The binder covers a largely nonpolar surface of L-aminoadipate-semialdehyde dehydrogenase-phosphopantetheinyl transferase from Argiope bruennichi, where the edge of a β-sheet lies among helices and loops. All structures here are computed, and the effects on binding are estimates that no experiment has checked.

Target sequence: MVGRLLMRKVVNECLGFPYNEISFSRSSSGKPFLEKCDGFDFNISHHGDFCVLAAEYNCRVGVDVMKVEYRGKETSIEEYFSLMKRLFSSHEWNFIAQPGSEKEQLSRFYRVWCLKESCVKATGFGLAFNLQGLSFSCPTPILNQGIITEDTTVYENGNLKPQWKFEETFLDDNHCVAVATEPVHQENFEEKSMNQKILSFLHLMI

Starting binder, 70 residues: MGAYVVALNKKKYEILISPRGFGASARTIVFDKDEKGEEAFEELVELFEESEESEEAAERFLELLDEIFS

The starting binder's first strand pairs through backbone hydrogen bonds with target Cys51, Leu53 and Ala55. Its loop residue Phe22 rests on a hydrophobic patch around target Val177, and two binder helices add further contacts. Each variant is compared with the template, the best design up to that point.

Y4K+V5Y+A7W+N9E sharply decreases predicted affinity. In the template, binder Tyr4 packs against target Ala55 and Leu202, Asn9 meets target Phe50, and Val5 and Ala7 only graze the target sheet. The variant cannot be placed reliably. Two new charges and two bulky rings may disrupt the strand pairing, but their effects cannot be separated.

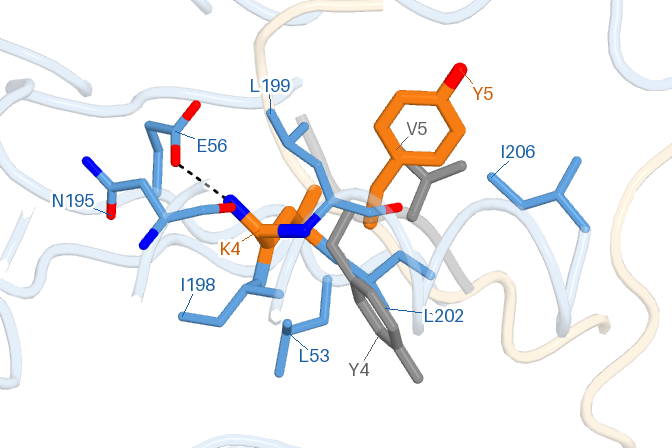
Y4K and V5Y near target Leu53, Glu56 and Leu202, with old side chains in gray, new ones in orange and target residues in blue. Each close-up shows one of several predicted models, with close polar atoms joined by dashes; the text counts only contacts that most of the models share.

F48T+F69E also ranks far lower. Binder Phe48 lies against target Val2, His46 and Cys51, and Phe69 against target Lys9 and Met205. With both rings replaced by polar groups, the model finds no dependable binding mode. Lost hydrophobic packing is a plausible cause, at either position or both.

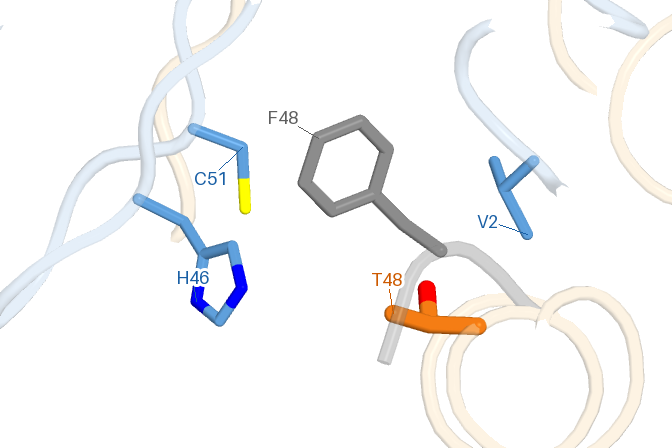
F48T, overlaid on the template's pose, with target Val2, His46 and Cys51.

With Y4L, predicted affinity increases, and the variant becomes the template. Like the tyrosine, binder Leu4 hydrogen-bonds to the backbone of target Ala55 and packs against Ala55 and Leu202. The pose shifts, and binder Phe22 loses touch with target Leu171. These contacts do not explain the gain, though the nonpolar surroundings may favor a side chain without a hydroxyl.

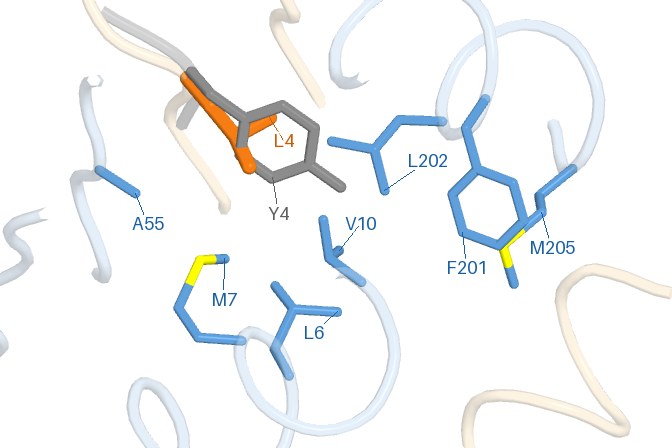
Y4L among target Leu6, Met7, Ala55, Leu202 and Met205.

V6I+E63S ranks higher and is carried forward. Binder residue 6 keeps its backbone bond to target Leu53, while neither Glu63 nor Ser63 contacts the target consistently. The binder moves, bringing its Lys10 against target Cys51. Isoleucine retains the β-branching that suits a strand and adds nonpolar bulk, but neither mutation can be credited alone.

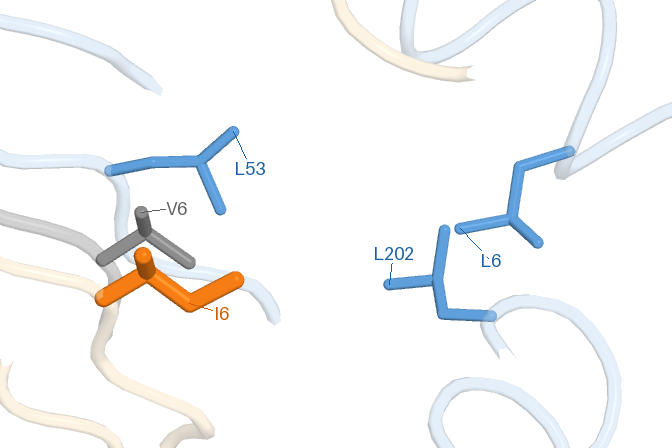
V6I beside target Leu6, Leu53 and Leu202.

K10P causes a large decrease in predicted affinity. Binder Lys10 hydrogen-bonds to the backbones of target Gly48 and Asp49 and packs against Asp49 and Cys51, whereas the proline variant has no well-defined placement. Proline lacks an amide hydrogen and restricts the backbone, so it probably disrupts this bonded loop at the end of the strand.

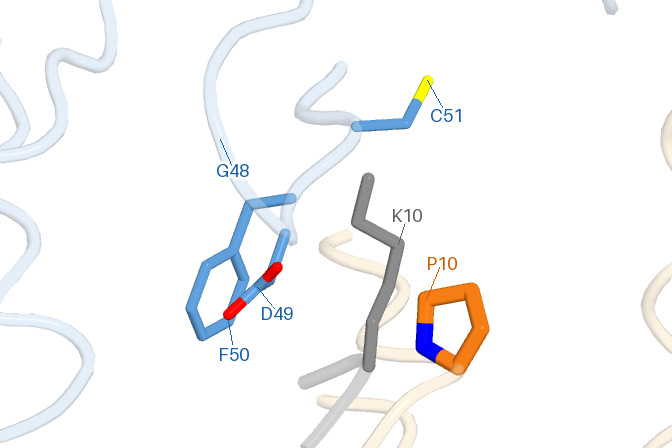
K10P next to target Gly48, Asp49, Phe50 and Cys51.

G23A leaves the ranking essentially unchanged. Binder Gly23 only brushes target Ile148, and in a shifted pose the alanine packs against it. The added methyl group fits but appears to contribute little, and the template keeps glycine.

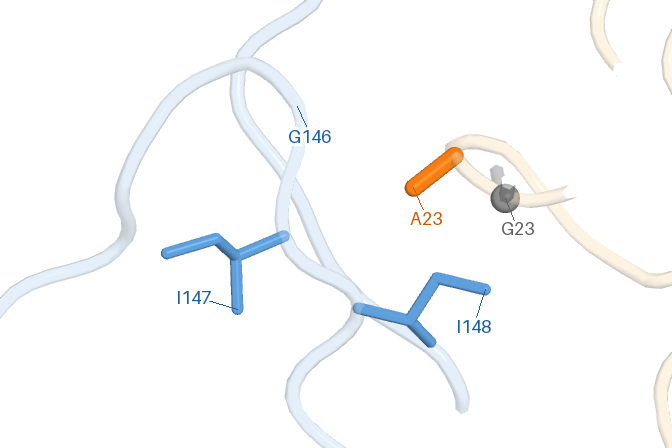
G23A near target Gly146, Ile147 and Ile148, with the template overlaid on the new pose.

L4F ranks about level with the template and is not retained. Binder Leu4 at this stage touches target Ala55 and Ile198. Phenylalanine keeps the backbone bond and packs against target Leu53, Ala55 and Leu202, while the accompanying shift brings binder Val5 onto target Ala54. The site seems to accept aliphatic and aromatic hydrocarbons equally well.

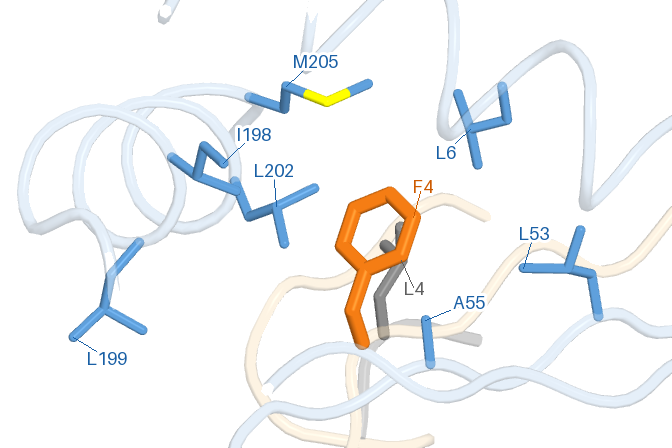
L4F among target Leu53, Ala55, Ile198 and Leu202.

Predicted affinity decreases steeply with L8E. The only steady target contact of binder Leu8 is a backbone hydrogen bond to Cys51, which glutamate could in principle keep, yet the variant yields no trustworthy complex. A carboxylate may be poorly solvated here, be repelled by nearby target Asp49, or disturb the binder's own packing.

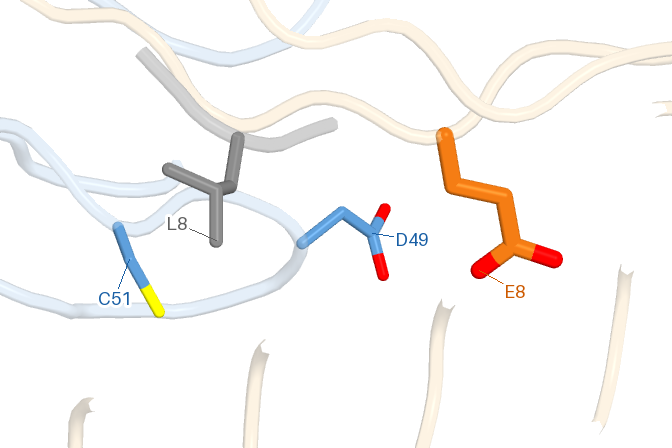
L8E, overlaid on the template's pose, with target Asp49 and Cys51.

F48V makes little difference to predicted affinity, so the template stands. Binder Phe48 now packs against target Ile44, Cys51, Val52 and Leu53, and valine keeps all but Val52. As the pose adjusts, binder Leu4 reaches target Cys14 and Leu15, and binder Ile6 reaches target Met7. Binder Lys10 loses its bond to target Gly48 and its packing on Cys51. An aromatic ring appears unnecessary at position 48.

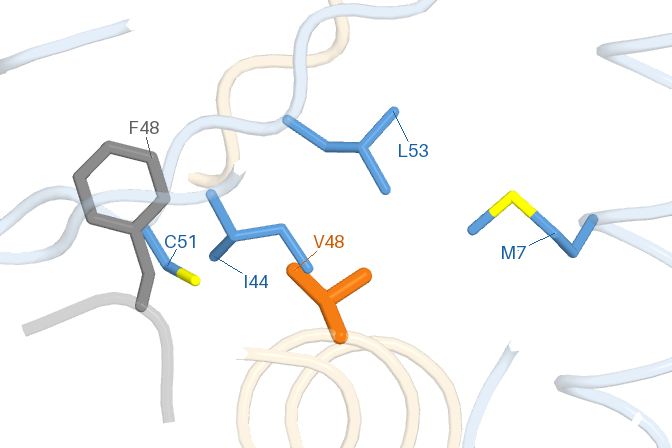
F48V with target Met7, Ile44, Cys51 and Leu53, the template overlaid on the new pose.

D66A ranks about the same and is not kept. Binder Asp66, which began in a salt bridge with target Lys9, only skims target Phe201 in the current template, so there is apparently little to lose. Alanine packs against target Met205. In the altered pose, binder Leu4 and Ile17 gain target Leu202 and Ile206, respectively, while binder Lys10 loses its bond to target Gly48.

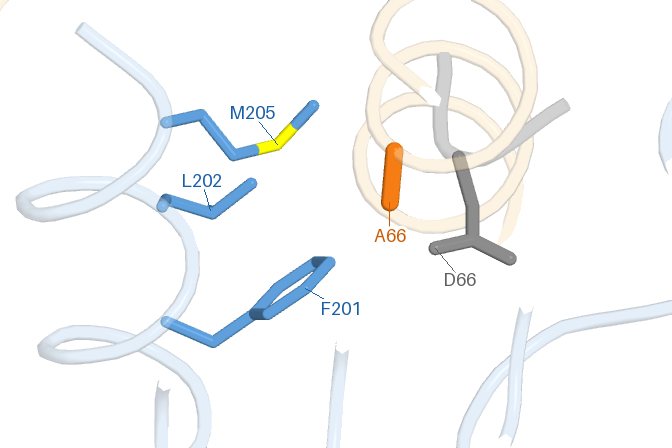
D66A near target Phe201, Leu202 and Met205, with the template overlaid on the new pose.

Predicted affinity holds steady with L62Y, and leucine stays. Binder Leu62 packs against target Val2 and Leu6, whereas tyrosine makes only glancing contact with target Phe42 and Leu53. The binder repositions, and its Leu8 gains packing on target Cys51, which may offset the loss.

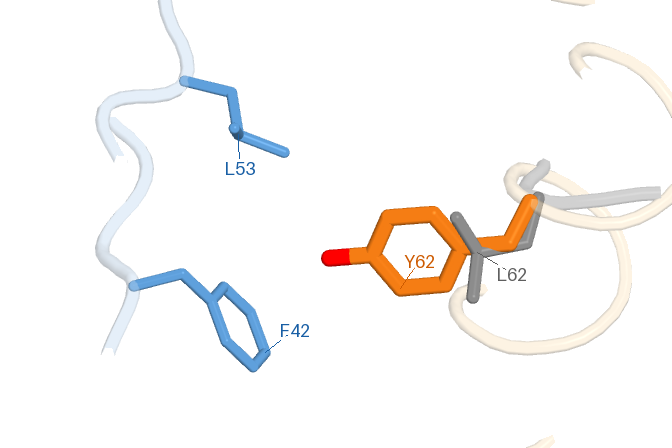
L62Y near target Phe42 and Leu53, with the template overlaid on the new pose.

F22L neither raises nor lowers the ranking appreciably, and the template is unchanged. Binder Phe22 covers target Thr169, Leu171, Val177 and Val179. In a shifted pose, leucine keeps the two valines and trades the others for target Ile148, Glu167 and Glu168, while binder Leu8 again meets target Cys51. Either hydrophobic side chain seems adequate for this patch.

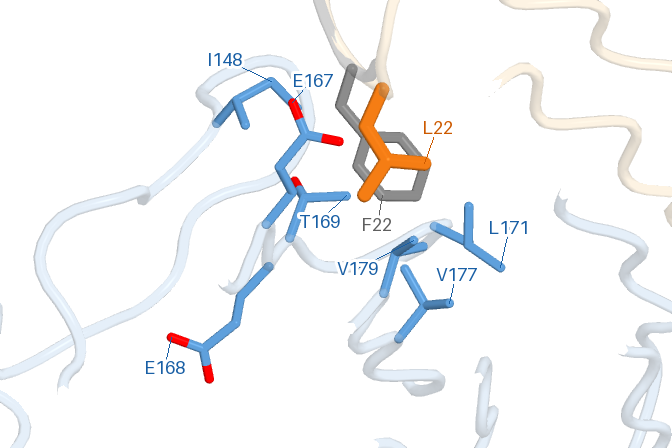
F22L against target Ile148, Glu167, Thr169, Leu171, Val177 and Val179.

L8D ranks far below the template. Binder Leu8 pairs with the backbone of target Cys51, but with aspartate no credible pose emerges. Aspartate is a poor strand former, although the similar result with glutamate suggests that the shared negative charge, or the loss of leucine, matters more than side-chain length.

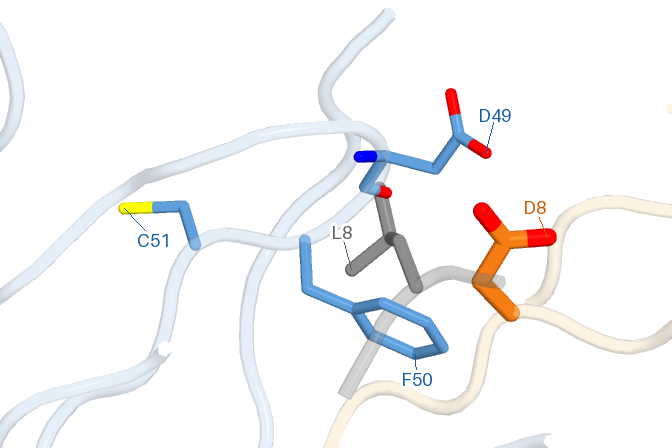
L8D beside target Asp49, Phe50 and Cys51.

A58L increases predicted affinity and provides the next template. Binder Ala58, in the second helix, touches target Val2, while leucine packs against target Phe24 and Phe42. The shift also brings binder Ile17 to target Met7, binder Glu52 to target His46 and binder Glu59 to target Phe24, although binder Lys10 leaves target Cys51. The longer side chain probably helps by burying aromatic surface that a methyl group cannot reach.

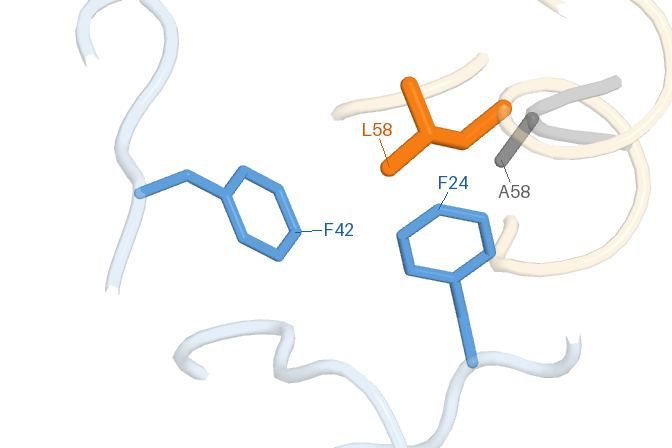
A58L with target Phe24 and Phe42, the template overlaid on the new pose.

F48L ranks higher and is adopted. Binder Phe48 in this template contacts target Ile44, Ser45, His46, Cys51 and Val52, whereas leucine settles against Ile44, Cys51 and Leu53. With the change in pose, binder Ile6 packs on target Leu53, and binder Glu52 exchanges packing on target His46 for a hydrogen bond. Binder Glu55 loses a salt bridge to target Arg26, and binder Leu62 leaves target Phe24. Valine touched the same residues as leucine without benefit on an earlier template, so the gain may reflect leucine's shape or the presence of binder Leu58.

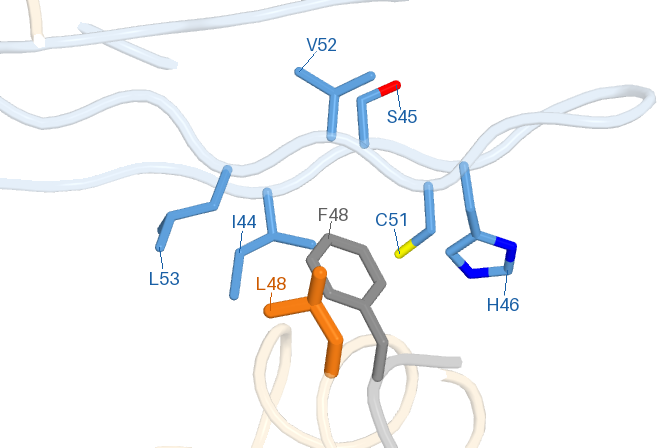
F48L against target Ile44, His46, Cys51, Val52 and Leu53.

With G2N+R20K+E59L+F69W, predicted affinity increases, and all four mutations are kept. Binder Glu59 only grazes target Tyr19, but Leu59 packs against target Phe24, Pro32, Phe33 and Leu34. Binder Asn2, like the glycine, merely brushes target Glu56. Lys20 and Trp69 have no persistent target contacts, giving up a faint one with Ile206 and packing on Met7, respectively. The pose shifts, binder Met1 gains target Phe166, Glu167 and Val179, and binder Leu4 loses its packing on target Ala55. Replacing a charge with leucine at a hydrophobic patch is a plausible source of the gain, but no variant isolates it.

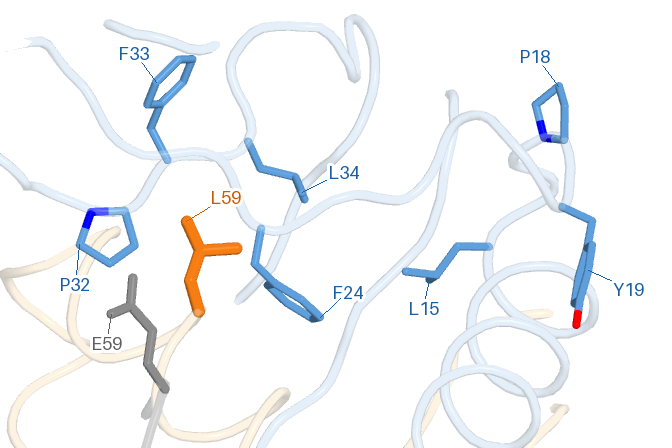
E59L among target Tyr19, Phe24, Pro32, Phe33 and Leu34.

This last variant is the best overall. It ranks far above the starting binder, has a confidently modeled interface, and carries G2N+Y4L+V6I+R20K+F48L+A58L+E59L+E63S+F69W.

Final binder: MNALVIALNKKKYEILISPKGFGASARTIVFDKDEKGEEAFEELVELLEESEESEEALLRFLSLLDEIWS

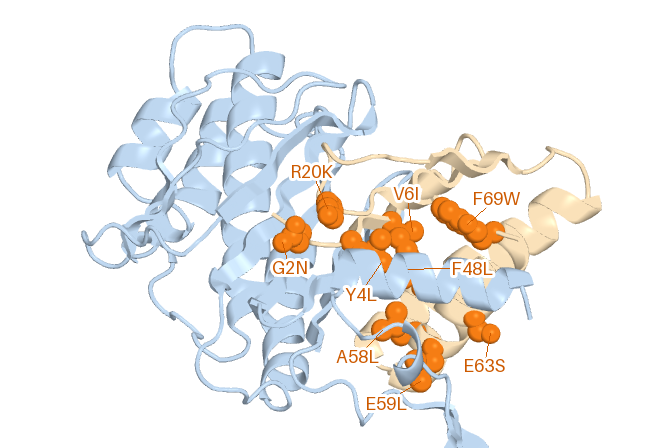
The final complex, with the target in pale blue, the binder in pale orange and side chains that differ from the start as orange spheres.

For this target, the predictions favor a binder that extends the β-sheet, with positions 4, 6, 8 and 10 bonded to the backbones of target Ala55, Leu53, Cys51 and Asp49. Leucine or phenylalanine suits binder position 4, leucine suits position 8, and isoleucine at position 6 is part of a higher-ranking pair. Binder position 22 takes phenylalanine or leucine over target Val177 and Val179, a patch that binder Met1 also reaches.

On the binder's helices, the predictions favor leucine at position 48 against target Ile44, Cys51 and Leu53, and at position 58 against target Phe40, Phe42 and Leu53. Leucine at position 59, over target Phe24 and Phe33, has less direct support, as does the hydrogen bond from binder Glu52 to target His46. Binder positions 23, 62 and 66 tolerate the replacements tried. The changes to avoid, by these estimates, are an acidic residue at binder position 8, proline at position 10, several charged and bulky residues introduced together along the pairing strand, and polar replacements at positions 48 and 69 in combination.